# Shaping a nanobody against a plasmid stabilization system protein

Target, a plasmid stabilization system protein or one domain of it: MVGSQEFRNKIRSMISQKYNLEFLGSNFDQIASFISESKAQKIYSWVQGVIEKKIQPITISSKKKYKDWRINELMAFRHPFNIDNVEYRIMFIKVKNSFYIEFHLGDHKYYDTVRKSLDLKKGSY

Starting nanobody: EVQLVESGGGVVQPGGSLRLSCVASRITSSSFFMAWYRQTPGNQRDWLATIFIKGLAFYADSVKGRFTVSRDNAKNTVYLQMNSLRPEDTALYYCRDYVYDYWGQGTLVTVSS

In silico complex, binder last:
Amino acid sequence: MVGSQEFRNKIRSMISQKYNLEFLGSNFDQIASFISESKAQKIYSWVQGVIEKKIQPITISSKKKYKDWRINELMAFRHPFNIDNVEYRIMFIKVKNSFYIEFHLGDHKYYDTVRKSLDLKKGSY
Amino acid sequence: EVQLVESGGGVVQPGGSLRLSCVASRITSSSFFMAWYRQTPGNQRDWLATIFIKGLAFYADSVKGRFTVSRDNAKNTVYLQMNSLRPEDTALYYCRDYVYDYWGQGTLVTVSS
Repeated sequence: MVGSQEFRNKIRSMISQKYNLEFLGSNFDQIASFISESKAQKIYSWVQGVIEKKIQPITISSKKKYKDWRINELMAFRHPFNIDNVEYRIMFIKVKNSFYIEFHLGDHKYYDTVRKSLDLKKGSY
Repeated sequence: EVQLVESGGGVVQPGGSLRLSCVASRITSSSFFMAWYRQTPGNQRDWLATIFIKGLAFYADSVKGRFTVSRDNAKNTVYLQMNSLRPEDTALYYCRDYVYDYWGQGTLVTVSS
């Protein structure tokens, strides 16, 4: 099992220091502490793929228009995984043309709550 | 340019309450991701709460159950209701707009008997 701080630190180290990275999620540290070393390595490979733009976002919201602004897209990237037959999601949320990234960890219900609160559609699966 | 202005700080006794406000100027629409932080002298700013455009909120364990973040999007304002205040809550409180990476100037909260 990885430690939750070790998991956070590894992901932080893979992302440029210019980005403001926030780790969010109900029971984030508890869930992270149950991730096996082999599952963690797959997650890190997925994070690298997102950073290198080799993985496409699952959904993009283009409904949000800001009168003054270059921000018009909210992108979500999703990676499902299981621990003891319980399905969890990792989700990056990135705002186009900003240095803000959210890294979410939670179950399917948590993912749907976050997605709906940000008006992110399911339809880009 | 966007300006964030915090207000509502002051001196309060332990167990007391305060409501902080963060007003965003020069924006005609609400920011998707707003946050509250605090800072004591000689320390980094500590994250307290984040609120999404539709009101979904997240809290640091140290304030969960005592602090509530809310927003009024028509007024471009985010609030922090602080209850059951303790001396260790004494700090300079900042709001942050994550989308544009702006900080306010801070408002001072002092909790002392």

The site combined strands (including E22, L24, L74, V95, Y100, E102 and H104), helical residues (including W69, Y110, T113, V114, S117 and L118) and loop residues such as R70, I71 and D119. The nanobody met it with all three CDR loops and part of its framework. Numbering is sequential along each chain, rather than by an antibody scheme, and every mutation belongs to the binder.

All structures and binding effects described here came from computation, not experiment. Each design was built on the running best, initially the starting nanobody, and compared with it.

## 1. K54D

K54 in CDR2 lay against target S117 and formed a salt bridge with target D119. With aspartate there, predicted binding was much weaker. The model found no reliable placement for the binder, plausibly because an attraction to D119 had become a repulsion.

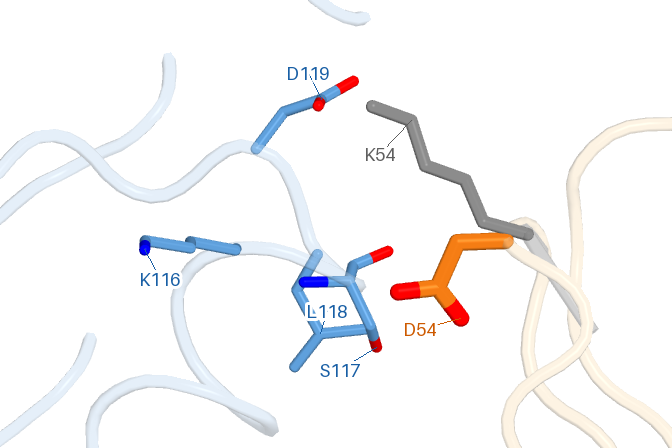
K54D laid onto the earlier pose near target S117 and D119, with the old side chain gray, the new one orange and the target blue. Here and below, any dashes link polar atoms that lie close in one sampled model; some don't hold up in repeat predictions, and the text doesn't count them.

## 2. K54N

The same lysine, partner of target D119, became neutral asparagine. This was expected to reduce affinity sharply, and the pose was uncertain. Avoiding repulsion was apparently not enough: asparagine lacks both the charge and the reach of lysine.

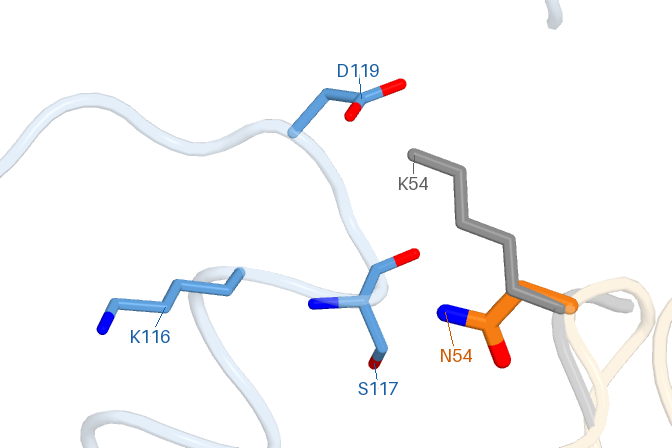
K54N beside target K116, S117 and D119.

## 3. L56F/V99N

L56 in CDR2 rested on the target helix at T113, V114 and S117, while V99 in CDR3 grazed target V95 and S98. The double mutant was far less likely to bind, by the model, and had no dependable pose. Either crowding at the helix or added polarity near V95 could have been responsible.

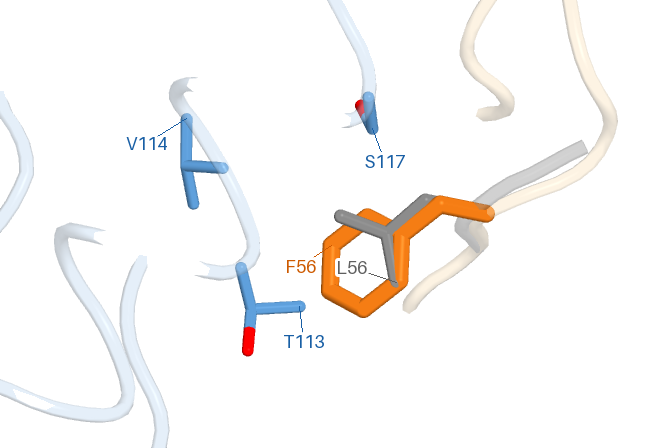
L56F laid onto the earlier pose, with target T113, V114 and S117.

## 4. F32I

F32 in CDR1 contacted target Y66 and L74. Computed binding went up with isoleucine, and this design became the running best. I32 settled against target W69, I71 and L118, while binder Y98 gained a hydrogen bond to target E22. A compact, branched side chain seemed to fit this hydrophobic patch better than a ring.

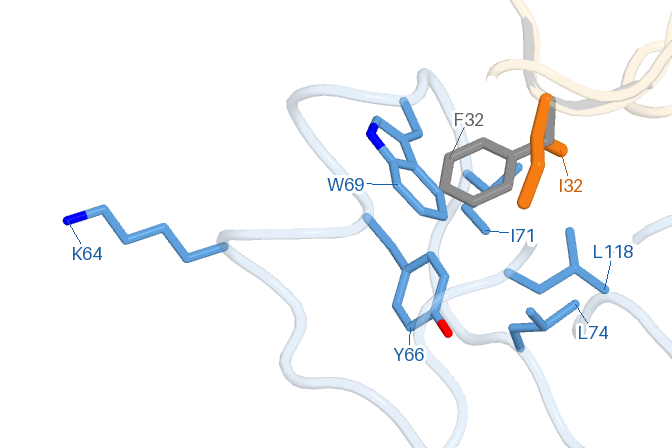
F32I among target Y66, W69, I71, L74 and L118.

## 5. S31L

S31 in CDR1 only brushed target W69 and R70. The leucine variant was expected to be a much weaker binder and could not be placed with confidence. Such light contacts did not explain the loss, though the loop may have needed a small residue here.

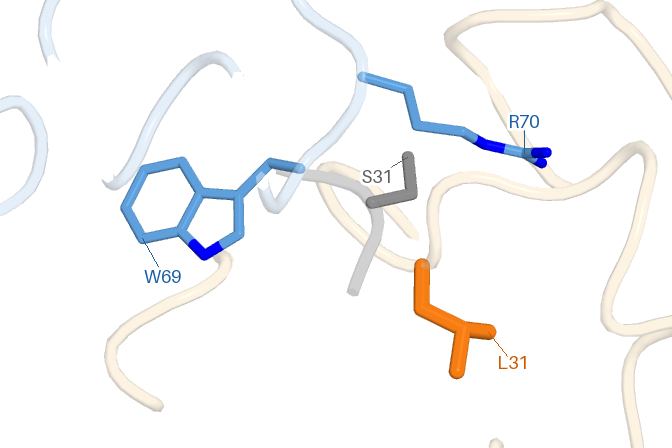
S31L near target W69 and R70.

## 6. S31Q/F58I

Glutamine replaced S31, at the edge of target W69 and R70, and isoleucine replaced F58, a CDR2 ring covering target L24, H104 and Y110. Computed binding fell steeply, leaving no trustworthy pose. Added bulk at 31 and lost aromatic surface at 58 were both possible causes.

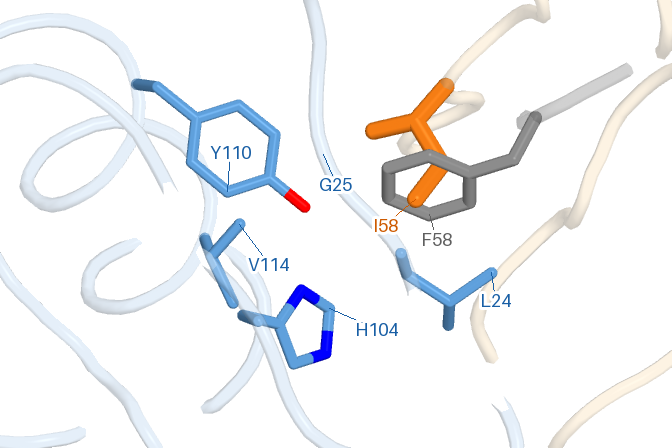
F58I facing target L24, H104, Y110 and V114.

## 7. I53S

I53 in CDR2 leaned on target W69. Serine made the nanobody far less likely to bind, by the model. No pose was well supported, but a small polar side chain would probably have left the tryptophan without its hydrophobic cover.

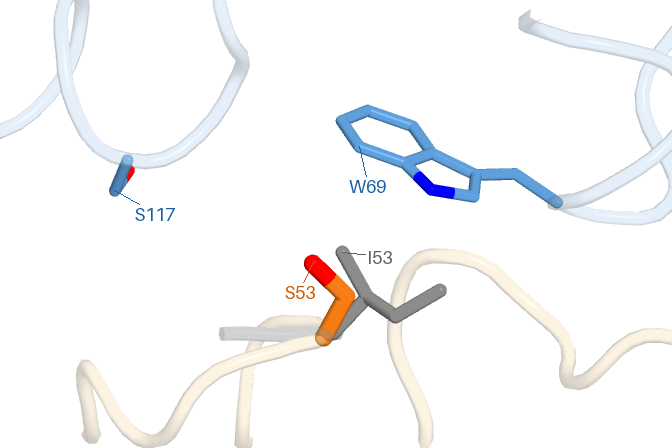
I53S laid onto the earlier pose, near target W69 and S117.

## 8. F33H/V99H

F33 in CDR1 sat among target L74, V95, Y100, E102 and L118, and V99 now touched target I71. With histidine at both positions, predicted binding was much weaker and the complex was ill defined. Polar rings may have suited these largely nonpolar surroundings poorly, although the two effects could not be separated.

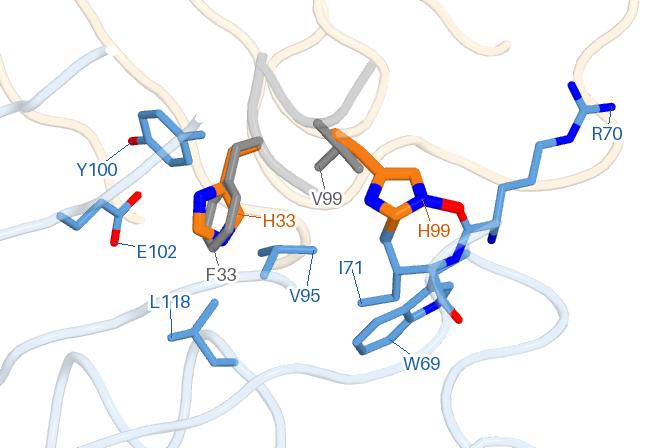
F33H/V99H with target I71, V95, Y100, E102 and L118.

## 9. T28H

T28 in CDR1 had no persistent contact with the target. Histidine was expected to reduce affinity. It made no lasting contact either, so the interface offered no explanation.

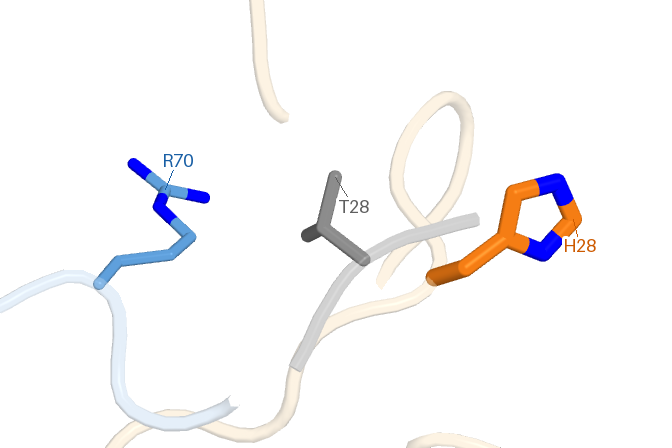
T28H and target R70.

## 10. F33K

F33, the ring among target L74, V95, Y100, E102 and L118, was now changed alone, to lysine. Computed binding dropped a long way, and the binder found no convincing position. Any attraction to E102 presumably could not repay the loss of the ring and the burial of a charge.

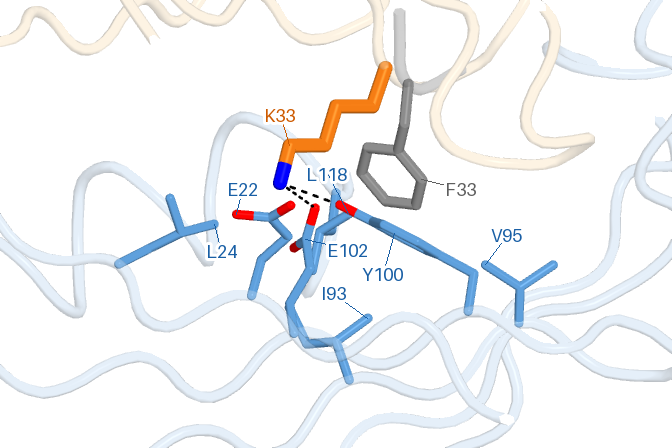
F33K with target I93, V95, Y100, E102 and L118.

## 11. K54Q

Glutamine replaced K54, which still held its salt bridge to target D119. Predicted binding was weaker. Q54 hydrogen-bonded to D119 and touched target W69. Its length probably preserved a link that aspartate and asparagine could not, but a neutral partner seemed to be worth less than a positive one.

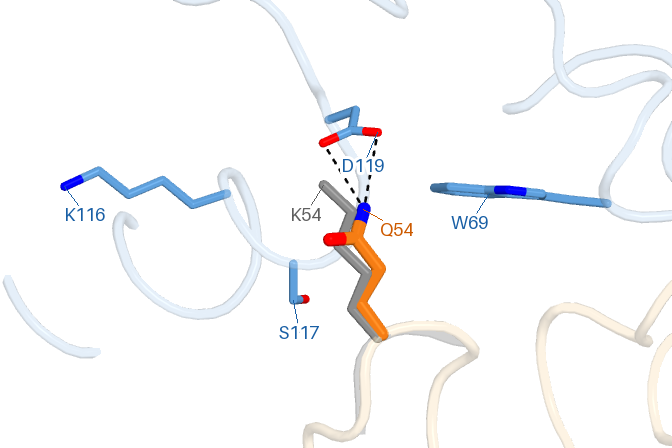
K54Q near target W69, S117 and D119.

## 12. I32Y

I32 nestled against target W69, I71 and L118. Tyrosine was expected to give a far weaker binder, and its pose remained unresolved. A large ring carrying a hydroxyl was probably too bulky and too polar for this patch.

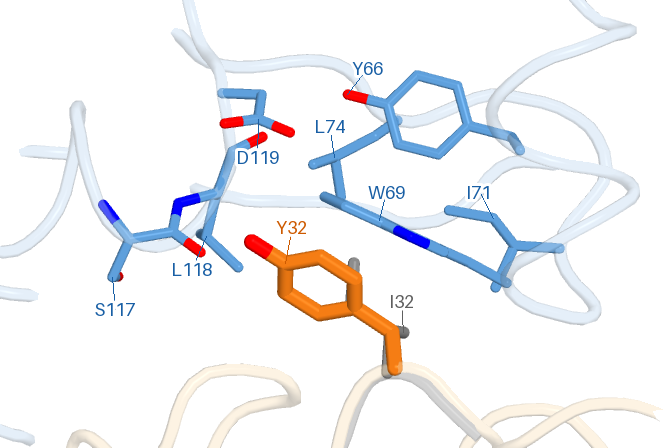
I32Y laid onto the earlier pose, among target Y66, W69, I71 and L118.

## 13. F52Y

F52 in CDR2 lay against target E102 and L118. Adding a hydroxyl was expected to enhance affinity, and F52Y joined F32I in the running best. Y52 kept both contacts and hydrogen-bonded to target E102 and H104. Binder F58 also reached target V114, while binder F33 lost touch with E102. The hydroxyl likely helped because polar partners lay ready at the tip of the ring.

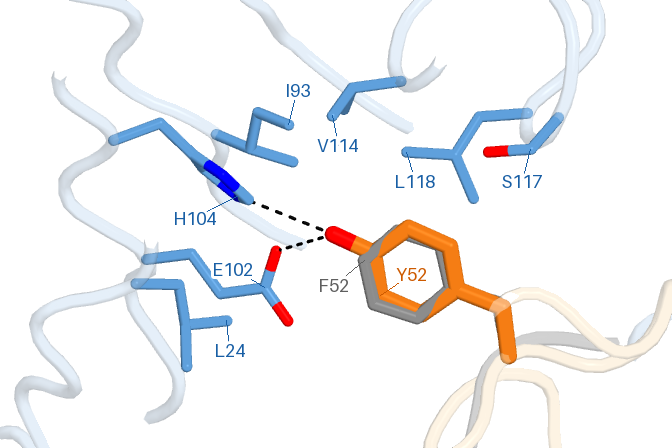
F52Y with target E102, H104 and L118.

## 14. Y98F

Y98 in CDR3 contacted target N20, E22 and Y100 and hydrogen-bonded to E22. Without its hydroxyl, the design was less likely to bind, by the model. F98 retained only target Y100. Binder R96 gained a hydrogen bond to target N20 and binder F33 regained E102, but these apparently did not compensate. A ring here seemed to benefit from its polar anchor.

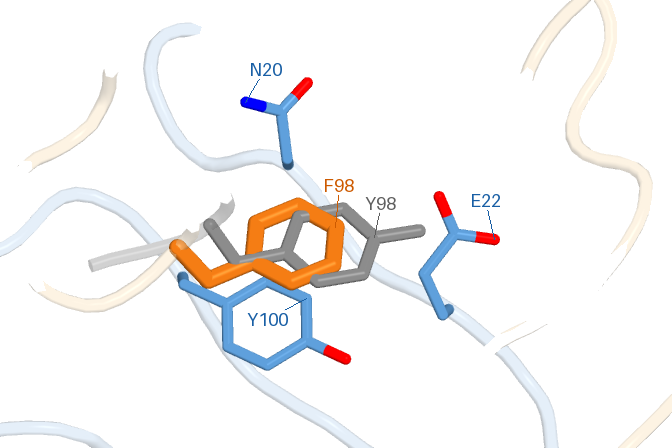
Y98F beside target N20, E22 and Y100.

## 15. S31K

S31, in marginal contact with target R70, became lysine. Computed binding went down. K31 merely skimmed target W69; binder F33 regained E102, but binder I32 lost L118 and binder K54 lost a contact with W69. As with leucine, a longer side chain may have unsettled the loop.

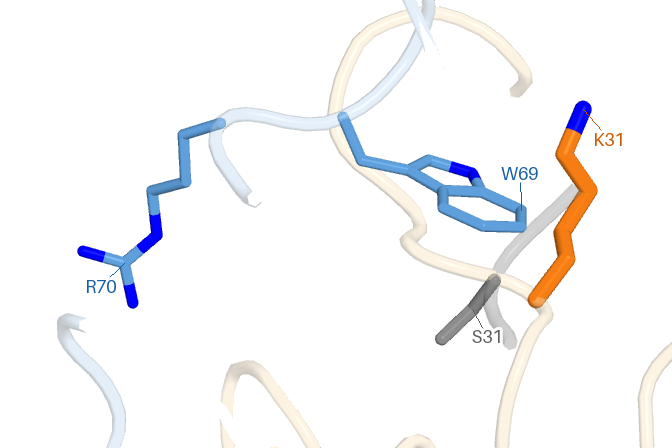
S31K near target W69 and R70.

## 16. S30F/Y98L

S30 in CDR1 lightly touched target D68, W69 and R70, while Y98 met target N20, E22 and Y100. Predicted binding was stronger with phenylalanine and leucine in their places, and both were carried into the running best.

F30 only grazed W69 and R70, and L98 kept target Y100 but gave up N20 and E22. Binder V99 gained target V95, while binder K54 lost W69. These contacts did not clearly explain the gain, and neither mutation was tested alone. The hydrogen bond from 98 to E22 was, however, dispensable in this combination.

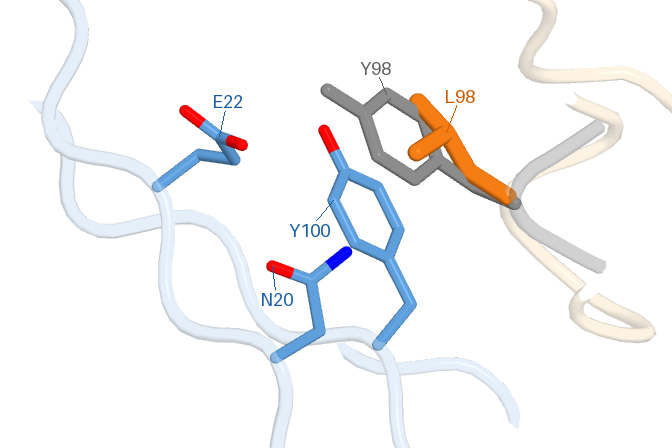
Y98L beside target N20, E22 and Y100.

## 17. Y52D

Y52 hydrogen-bonded to target E102 and H104 and rested on E102 and L118. The aspartate variant was expected to be a weaker binder. D52 kept L118 but bonded to target S117 instead. Binder T50 and L98 picked up target E22 and binder F33 regained E102, whereas binder F58 lost V114 and the backbone of binder S29 lost its hydrogen bond to R70. Aspartate was probably too short, and unsuitably charged, to partner E102.

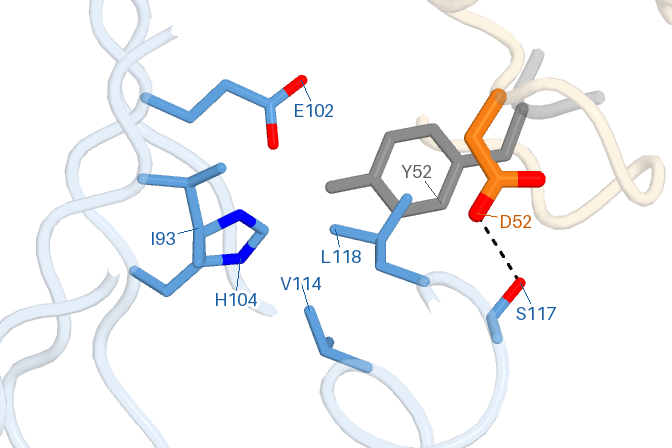
Y52D with target E102, H104, S117 and L118.

## 18. I32F

I32, now against target W69 and L118, reverted to phenylalanine. The reversal was expected to reduce affinity. Yet F32 touched target Y66 and I71 as well, binder S29 hydrogen-bonded to the backbone of target D68, and binder F33 regained E102. The extra contacts did not account for the result, which again suggested that compact shape mattered at 32.

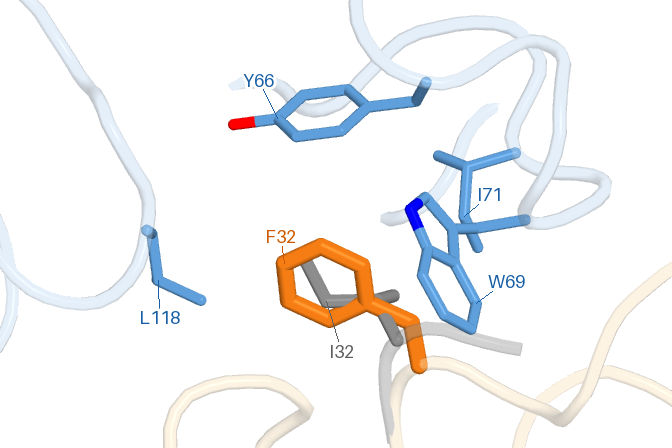
I32F among target Y66, W69, I71 and L118.

## 19. L98P

L98 lay against target Y100. With proline, computed binding went down. P98 kept that contact, but binder S29 traded its hydrogen bond to target R70 for one to the D68 backbone, and binder W47 lost E22. Binder I32 gained Y66 and binder F33 regained E102. Proline's constrained backbone may have reshaped CDR3 and shifted the binder.

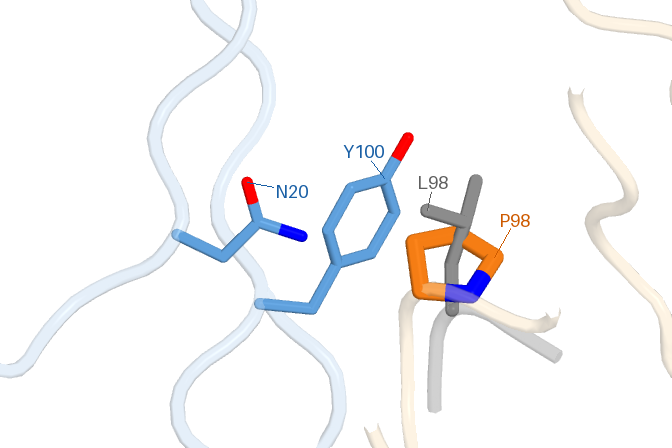
L98P near target N20 and Y100.

## The resulting nanobody

The overall best was design 16, carrying S30F/F32I/F52Y/Y98L: EVQLVESGGGVVQPGGSLRLSCVASRITSFSIFMAWYRQTPGNQRDWLATIYIKGLAFYADSVKGRFTVSRDNAKNTVYLQMNSLRPEDTALYYCRDLVYDYWGQGTLVTVSS

Its predicted binding was much stronger than that of the starting nanobody, and its interface was modelled with confidence.

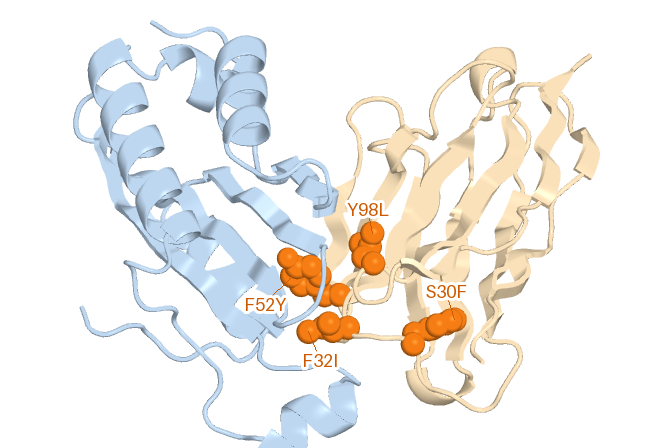
The whole final complex, with the target pale blue, the binder pale orange and side chains that differ from the start as orange spheres.

## What this target wants from a binder

The predictions favored a hydrophobic core with well-placed polar partners. That meant phenylalanine at binder position 33 against target L74, V95, Y100 and L118, and isoleucine at both 32 and 53 against target W69. Tyrosine at 52 joined ring contact with hydrogen bonds to target E102 and H104, and lysine at 54 supplied the charge and reach for target D119.

Binder L56 and F58 covered the target helix from Y110 to S117, and binder V99 met target I71 and V95, though these were changed only in double mutants. Leucine at 98, against target Y100, was favored together with phenylalanine at 30. Framework Y37 and W47, never varied, engaged target E22 and L24.

The predictions disfavored rings at 32, lysine at 33, aspartate at 52, serine at 53, neutral or acidic residues at 54, and proline at 98. Larger side chains at 28 and 31 also fared worse, so a position that made little contact was not necessarily free to change.